Side-chain replacements in a minibinder against a Nitrospirota SmpA/OmlA lipoprotein

An exposed β-strand poses an awkward chemical problem: a binder has to pair with its backbone while also accommodating the mixture of oily and charged side chains around it. That was the task for a 70-residue minibinder directed at a lipoprotein SmpA/OmlA domain-containing protein from Nitrospirota. All structures and outcomes here were predicted by a model, and none was checked by experiment.

Target sequence: MKLAGTMRSLVVTAMFFSVMACSGPTLEVQKAQIRDNRIHFDGLTVQAFLDTWGKPAYTHRTRMQFFMLDDGNSMPRFRVPMGEPPQGWSTRIISEDSTFFGYPDRGELLGFVDDRLIYREQVPEAEVHSVAKMWAREDLFKTRLETPNAPTPAK

Starting binder: MERKIEFLYENYTVEIEFDDDDKEYDDDGNKYVTAPGIMEDRDGNEREVEVEIYLADEPIVYALFVTKIK

The two are predicted to dock like this:
């Protein structure tokens, strides 16, 4: 019975990840799109915005997280920083490398996951400053989500 | 305050506009806004959607849910 050690050649074809997004636009195409004010979620990168809109007034790097209700029926999308979830919500980590840009003079908040634009919010200039202050105080952002005035899911 | 948000949902782009003043409260007391939006698929087809936008005590969006697709 011990001689029935099953020697199997396990062919692992888990090398599916070598090229994730090879069909994205070139940097020069991206820059042209941004200059033409055609902001699409088709592969625009951090570098393309740096090369066109310039250095943002505010930058924040964090891990990208989604908060989901425990019922499993929702696909939540949070603006960063993602803080701790409210009671009864769960966390799913999407990326270890997320970048957020704040452009107050443009009224723009941008979110990037793995170097690619996935989120854009247009708000008044003052709101960009307010969000950026909260980025600098990540622990306060978590605290605000758990304040007594914020709804807390009953257990 | 009026806000415009665009985000990537799986392989779809969603665009919404809403006003924070239109907020409601769910059964747990969470503050949210329900707004119509436009969802564009990978072939460029547009569909109407409904989005629930959850707000913190500050005007910070902390969750968005696509709840209906027409």
């Amino acid at each position: 019975m011990k001689l029935a050690g099953t020697m199997r050649s396990l062919v692992v074809t888990a090398m599916f990840f070598s090229v994730m997004a090879c069909s994205g636009p070139t940097l020069e195409v991206q820059k042209a799109q941004i200059r033409d004010n055609r902001i699409h979620f088709d592969g625009l990168t951090v570098q393309a915005f740096l090369d066109t809109w310039g250095k943002p007034a505010y930058t924040h790097r964090t891990r990208m997280q989604f908060f989901m209700l425990d019922d499993g029926n929702s696909m939540p999308r949070f603006r960063v920083p993602m803080g701790e979830p409210p009671q009864g919500w769960s966390t799913r980590i999407i990326s270890e490398d997320s970048t957020f840009f704040g452009y107050p003079d443009r009224g723009e908040l941008l979110g990037f996951v793995d170097d690619r634009l996935i989120y854009r919010e247009q708000v008044p200039e003052a709101e960009v400053h307010s969000v950026a202050k909260m980025w600098a105080r990540e622990d306060l952002f978590k605290t605000r989500l758990e304040t007594p005035n914020a709804p807390t899911p009953a257990k | 305050m009026e806000r415009k948000i665009e985000f990537l949902y799986e392989n779809y782009t969603v665009e919404i506009e809403f006003d924070d003043d239109d907020k409601e409260y769910d059964d747990d007391g969470n503050k949210y806004v329900t707004a119509p939006g436009i969802m564009e698929d990978r072939d460029g087809n547009e569909r109407e959607v409904e989005v629930e936008i959850y707000l913190a005590d500050e005007p910070i969006v902390y969750a968005l849910f696509v709840t209906k697709i027409k």

In the starting model, the binder's first strand ran along the target strand from Ile118 to Gln122. A binder loop rested on Met134 in a target helix, and the binder's sixth strand reached the target's Tyr119, Leu69, Met75 and Trp89. Each trial was compared with the baseline, meaning the best design up to that point, which was initially the starting binder.

Trial 1. R3Q/K4L changed neighbors in the binder's first strand, where Arg3 formed a salt bridge with target Glu121 and Lys4 shared a backbone hydrogen bond with target Gln122. The modelled interface deteriorated sharply. The variant had no reliable binding pose, so its contacts could not be read. Glutamine lacks the charge needed for the salt bridge, a plausible cost, but either replacement could have been responsible.

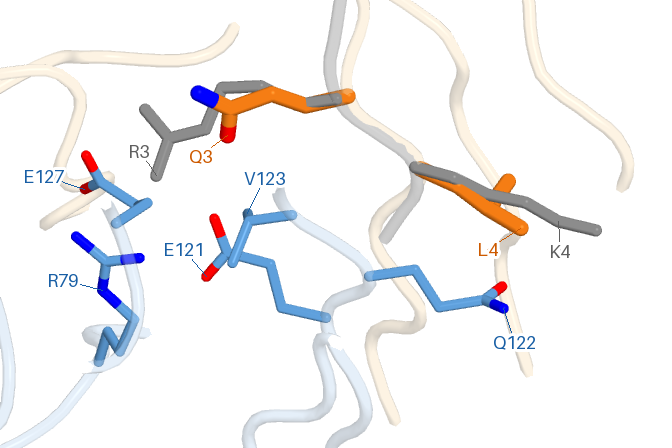
R3Q/K4L overlaid on the baseline pose near target Glu121 and Gln122, with old side chains gray, new ones orange and target residues blue. The close-ups each come from a single predicted structure, whose polar contacts are dashed; the discussion ignores those that don't recur across predictions.

Trial 2. K4L/I60L combined the same replacement at Lys4 with one at binder Ile60, a loop residue lying against target Met134. The result was a large predicted loss, again without a trustworthy pose. Leucine can make the same backbone hydrogen bond as lysine, so the old contacts offered no simple explanation. K4L was common to both trials, but it was never tested alone.

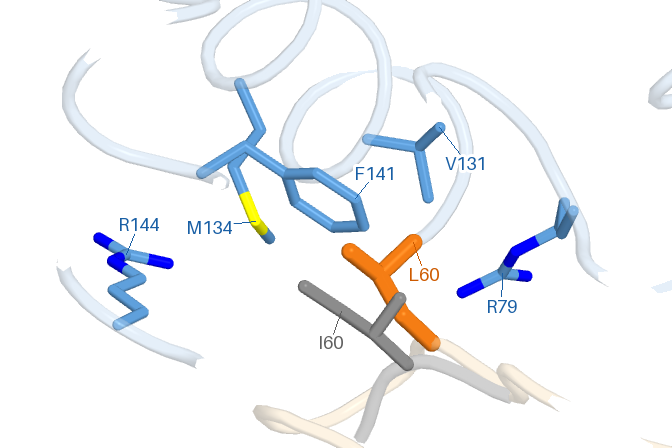
I60L overlaid on the baseline pose, with target Val131, Met134 and Phe141.

Trial 3. R42K exchanged one positive side chain for another in a binder loop that had no consistent contact with the target. The predicted effect was essentially neutral, and the baseline was kept. Although the pose shifted, Lys42 also stayed clear of the target, which probably explained the indifference.

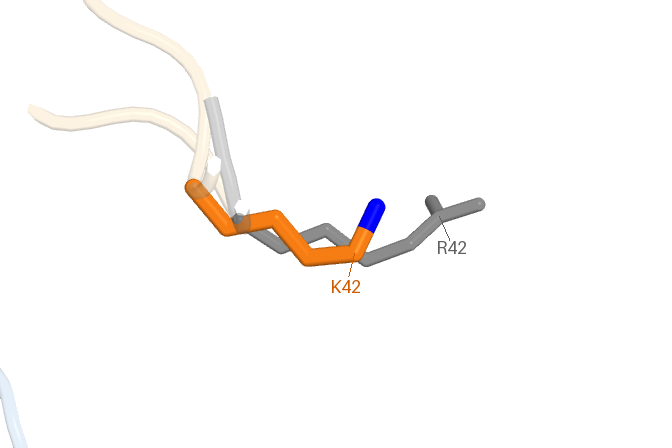
R42K, with no target residue near enough to be drawn.

Trial 4. L8N/I60V altered binder Leu8, which packed against target Phe41 and Ile118 and hydrogen-bonded to the Ile118 backbone, along with Ile60 beside target Met134. The predicted effect was negative. In the shifted pose, Asn8 kept Phe41 but lost both interactions with Ile118, while Val60 no longer held any steady contact. Binder Phe7 picked up target Phe78. A polar residue on an oily patch and a shorter side chain in the loop could each have contributed to the loss.

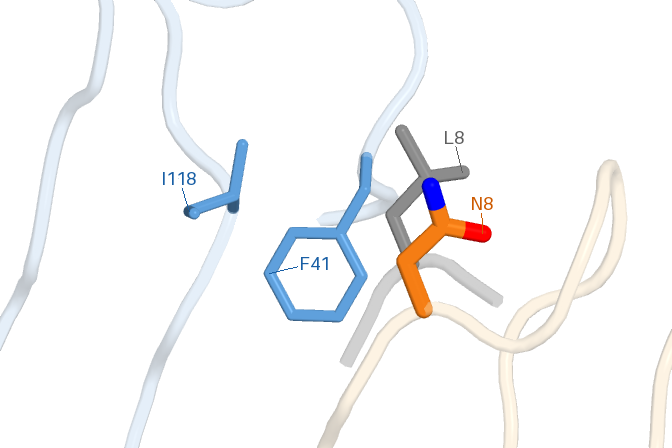
L8N beside target Phe41 and Ile118.

Trial 5. R3D reversed the charge of binder Arg3, the salt-bridge partner of target Glu121. A large predicted loss followed, and the binder could not be placed with confidence. Aspartate would have set one carboxylate near another, with target Glu127 also in the vicinity. This single replacement suggested that the acidic surroundings suited a long, positive side chain.

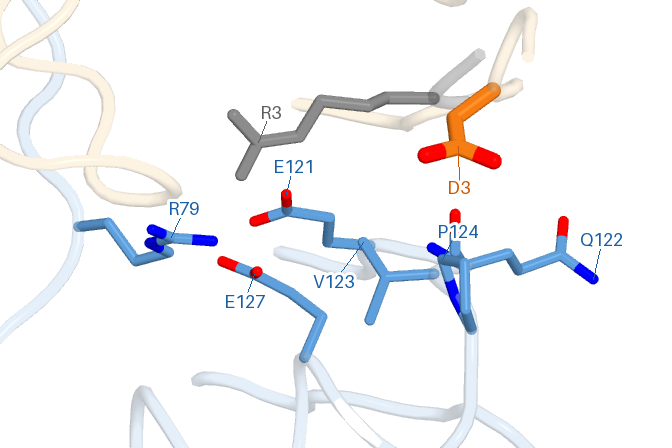
R3D overlaid on the baseline pose, near target Glu121 and Glu127.

Trial 6. F7K/L64A replaced binder Phe7, which only grazed target Phe41, Ile118 and Tyr119, and binder Leu64, which packed on Tyr119 from the sixth strand. The modelled interface deteriorated severely, leaving no dependable pose. Both replacements removed hydrophobic bulk near the same target ring, which may have mattered, though their effects could not be separated.

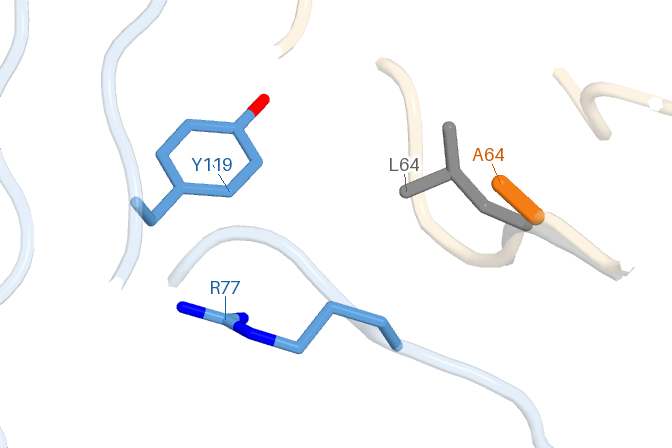
L64A overlaid on the baseline pose, with target Arg77 and Tyr119.

Trial 7. I5L swapped isomers in the binder's first strand, where Ile5 lay against target Tyr119 and Glu121. The predicted effect was strongly negative, and no convincing pose emerged. Since size and hydrophobicity hardly changed, shape was the likelier cause. Isoleucine branches at its β-carbon, which favors an extended strand and may have fitted the space between those target side chains.

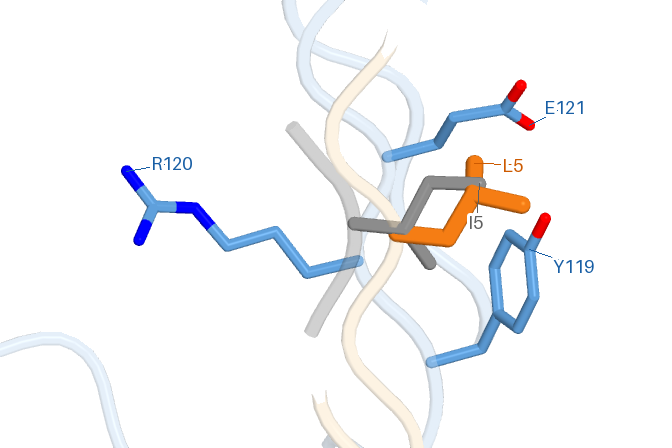
I5L next to target Tyr119, Arg120 and Glu121.

Trial 8. R3Y/I5E changed the binder residues flanking target Glu121: Arg3, which paired with its charge, and Ile5, which packed against it and Tyr119. This gave a clear predicted loss, with the pose left uncertain. Removing a positive charge and adding a negative one beside Glu121 was probably unfavorable. Nothing in the contacts explained why the pair cost less than R3D or I5L alone.

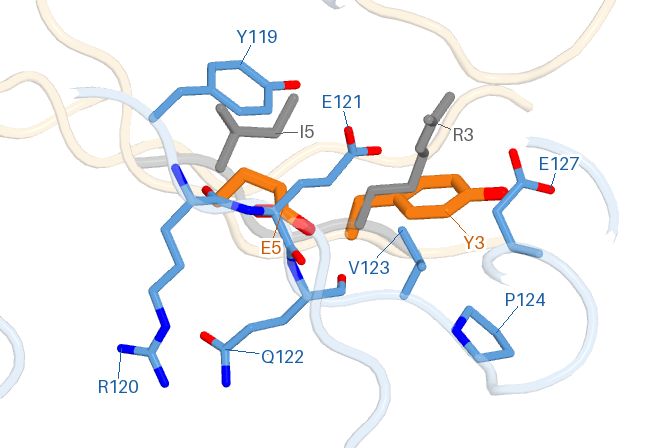
R3Y/I5E overlaid on the baseline pose, along the target stretch from Tyr119 to Pro124.

Trial 9. F7Y added a hydroxyl to binder Phe7, whose ring lightly brushed target Phe41, Ile118 and Tyr119. The modelled interface deteriorated greatly, and no pose was credible. Such faint contacts did not account for so large an effect. The hydroxyl may have been hard to accommodate at the interface or within the binder's own fold.

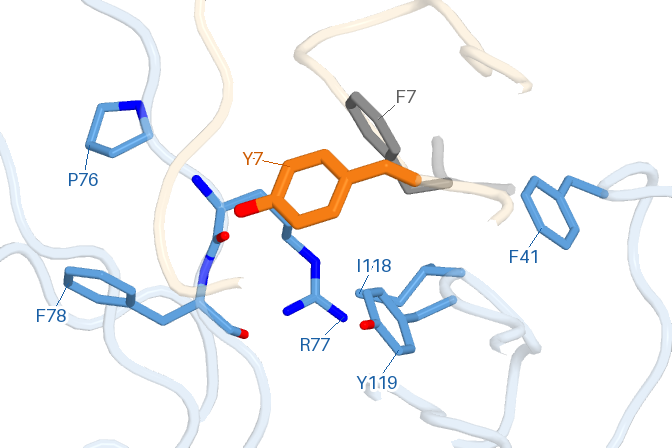
F7Y overlaid on the baseline pose, among target Phe41, Phe78, Ile118 and Tyr119.

Trial 10. E6N replaced binder Glu6, which packed on target Phe41 and engaged target Arg120 through both a backbone hydrogen bond and a salt bridge. The predicted effect was negative, with no well-defined pose. The charge pair was necessarily gone, but that need not have been the cause. Asparagine is a poor strand former and may have disturbed the backbone pairing.

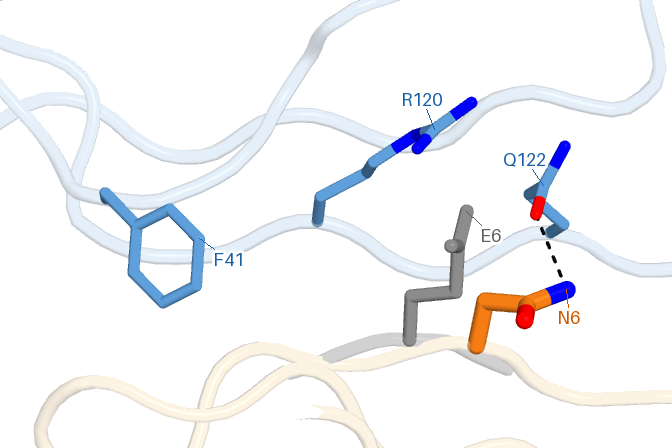
E6N with target Phe41, Arg120 and Gln122.

Trial 11. E58K/L64Y reversed the charge of binder Glu58, a loop residue resting on target Met134, and enlarged binder Leu64, which rested on target Tyr119. The outcome was a predicted loss. With the binder's placement in doubt, neither crowding by the tyrosine nor an electrostatic penalty from the lysine could be established.

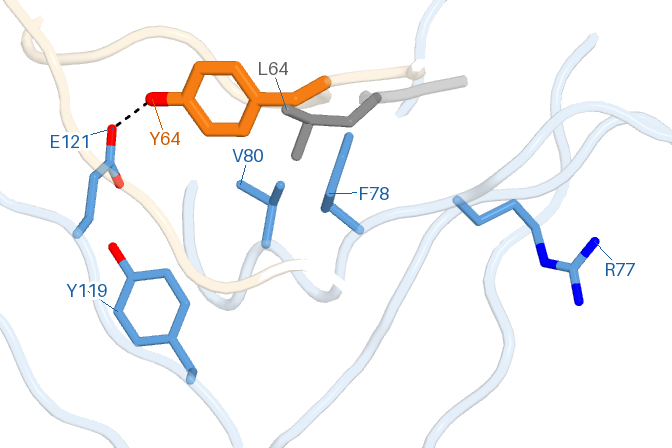
L64Y near target Arg77, Phe78 and Tyr119.

Trial 12. I5A cut binder Ile5, the packing partner of target Tyr119 and Glu121, down to a methyl group. The predicted loss was large, and the model found no secure pose. Alanine would have covered little of the target ring. Together with I5L, this suggested that the position needed both the bulk and the branching of isoleucine.

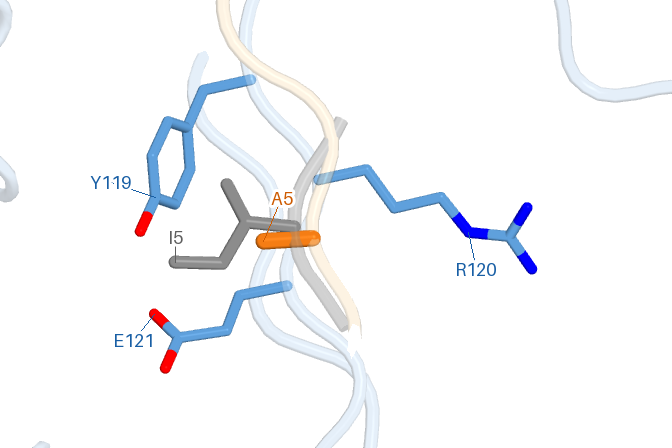
I5A overlaid on the baseline pose, beside target Tyr119 and Glu121.

Trial 13. F65G removed the side chain of binder Phe65, which sat in the sixth strand against target Leu69, Met75 and Trp89. The modelled interface was about as good as before, and the baseline stayed. Gly65 only skimmed target Ser74 and Met75. As the pose moved, binder Phe7, Asp28 and Asn30 gained packing on target Phe78, Gln87 and Pro86, respectively. Binder Lys4 lost its hydrogen bond to Gln122, and Glu58 and Ile60 left Met134. The new contacts apparently offset the missing ones.

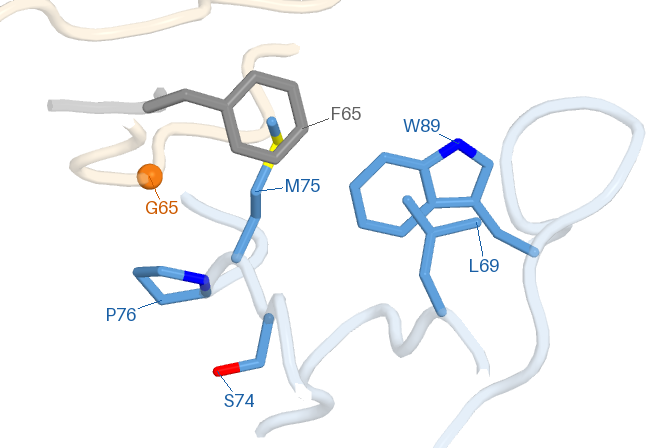
F65G with target Leu69, Met75 and Trp89.

Trial 14. E6S/Y62D replaced binder Glu6, with its contacts to target Phe41 and Arg120, and binder Tyr62, a sixth-strand residue at the fringe of target Arg77 and Phe78. The modelled interface improved, and this variant became the baseline. Ser6 gave up the salt bridge but kept the Phe41 packing and the backbone bond to Arg120. In the shifted pose, Asp62 formed a salt bridge with target Arg144, and binder Arg3 gained packing on target Val123. Trading a little-used ring for a charge pair may have helped, although neither replacement was isolated. The Glu6 salt bridge was evidently dispensable here.

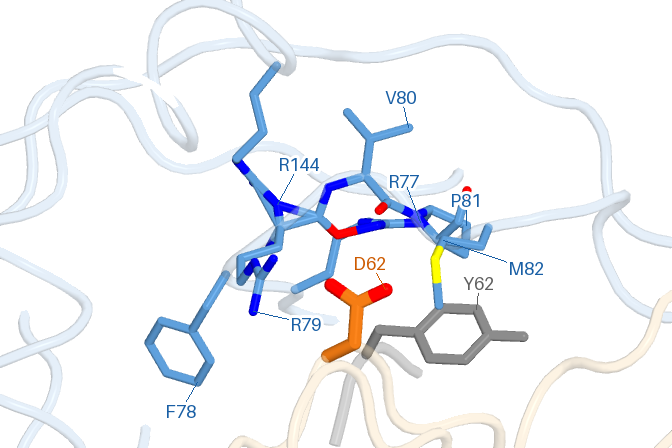
Y62D with target Arg77, Phe78 and Arg144.

Trial 15. D57N/V61Q changed two binder loop residues: Asp57, which had no lasting target contact, and Val61, which was only marginally in touch with target Tyr119 and Glu121. The pair produced a predicted loss. Asn57 remained free, and Gln61 just reached target Met82. The pose shifted, binder Pro59 and Ile60 lost their baseline packing on target Glu127 and Val131, and the Asp62 salt bridge broke. The damage therefore seemed to come through neighboring residues.

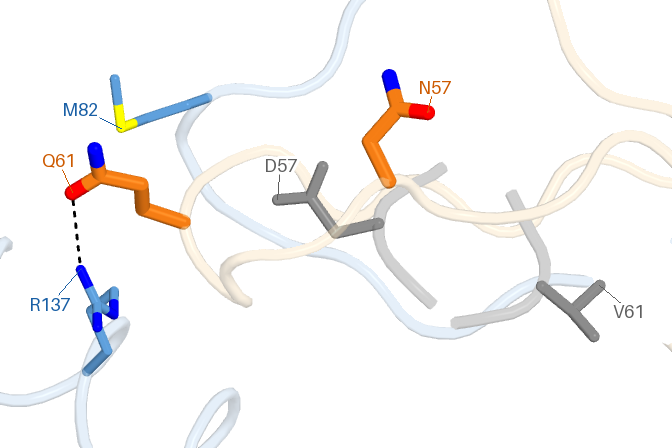
D57N/V61Q near target Met82 and Arg137, with the old binder overlaid on the new pose.

Trial 16. F65E put a carboxylate in place of binder Phe65, which in this baseline packed on target Phe67, Pro86 and Trp89. The predicted effect was heavily negative. Glu65 lay against target Leu69 and Trp89 in an altered pose, while binder Asp62 lost Arg144 and Leu64 lost Tyr119. Glycine had been tolerated, albeit in the earlier baseline, so a charge on this hydrophobic patch was a likelier problem than the missing ring.

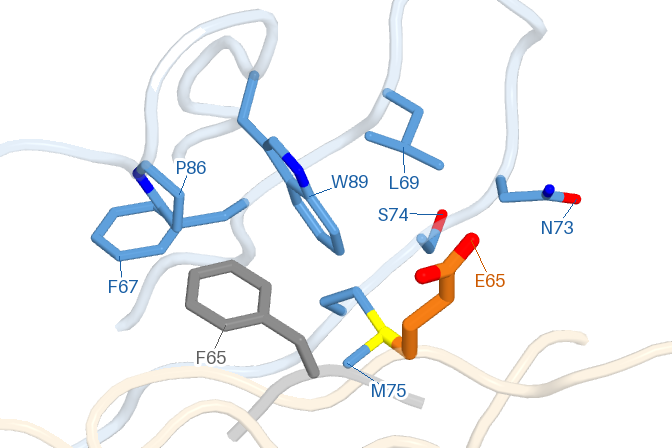
F65E among target Phe67, Leu69, Pro86 and Trp89.

Trial 17. V61N changed only binder Val61, the loop residue lightly touching target Tyr119 and Glu121. The modelled interface deteriorated. Asn61 made only glancing contact with target Met134, and the same Pro59, Ile60 and Asp62 interactions disappeared as in trial 15. The shift also brought binder Arg3 close to the like charge of target Arg79. Valine probably helped position the loop in a way that neither amide side chain could.

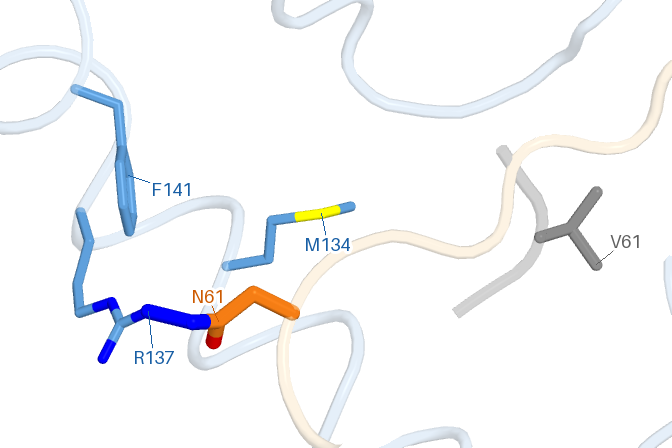
V61N with target Met134, Arg137 and Phe141, the old binder overlaid on the new pose.

Trial 18. Y9F removed the hydroxyl from binder Tyr9, a first-strand residue that by now only grazed target Met75. This brought a predicted gain, and the replacement was kept. Phe9 packed against target Phe66, Met68 and Pro76, presumably because a ring without a polar tip settled more easily among them. The pose shifted too: binder Asn30 hydrogen-bonded to the backbone of target Arg144, and binder Tyr54 and Asp62 packed on target Leu145 and Phe141. The design came out ahead despite losing the Pro59 contact with Glu127, the Leu64 contact with Tyr119 and the Asp62 salt bridge.

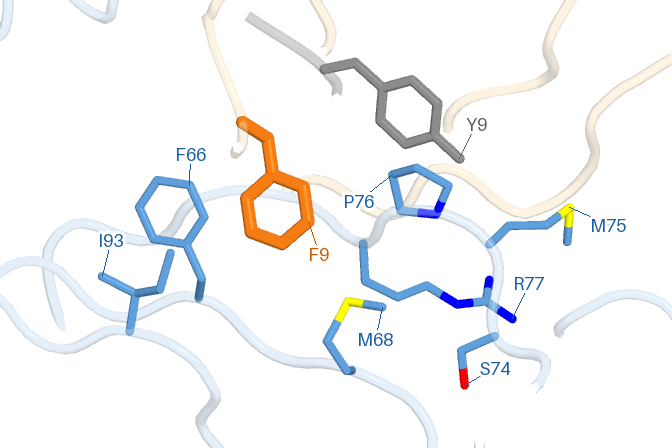
Y9F with target Phe66, Met68, Met75 and Pro76.

The best design overall carried E6S/Y9F/Y62D. Its interface was modelled with confidence and represented a large predicted gain over the start.

Final binder: MERKISFLFENYTVEIEFDDDDKEYDDDGNKYVTAPGIMEDRDGNEREVEVEIYLADEPIVDALFVTKIK

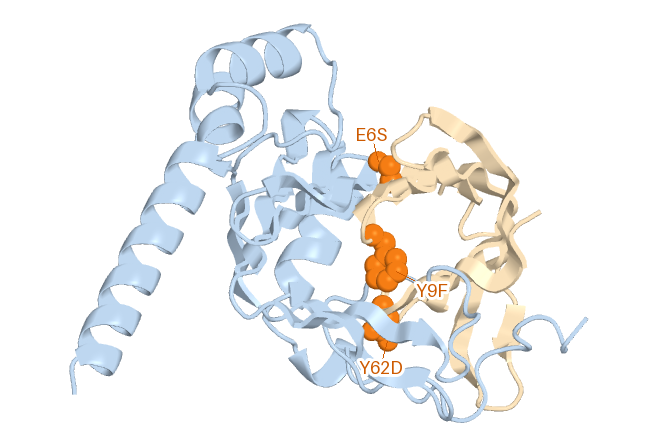
The final complex, with the target pale blue, the binder pale orange and the side chains that differed from the start as orange spheres.

The predictions favored a binder whose first strand paired with the target backbone, through binder positions 4, 6 and 8 opposite Gln122, Arg120 and Ile118. Along that strand, they favored positive Arg3 beside target Glu121, β-branched Ile5 and unmodified Phe7 against Tyr119, hydrophobic Leu8 on Phe41 and Ile118, and Phe9 among Phe66, Met68 and Pro76. Small, neutral serine sufficed at position 6.

Beyond the strand, the favored design placed binder Ile60 on target Val131, Met134 and Phe141, retained Val61 next to it, and set Phe65 on Trp89 and Leu145, though that ring had been dispensable in the starting binder. Binder Asp62 hydrogen-bonded to target Thr143, while Asp28, Asn30, Tyr32 and Tyr54 bonded to the target loop from Arg144 to Asn149. Those last four positions were never varied.

The predictions argued against acid at binder positions 3 and 65, leucine or alanine at 5, asparagine at 6, a ring hydroxyl at 7 or 9, and an amide side chain at 61. On this target, they favored preserving the strand pairing and fitting nonpolar side chains closely around it, even where that meant giving up a salt bridge.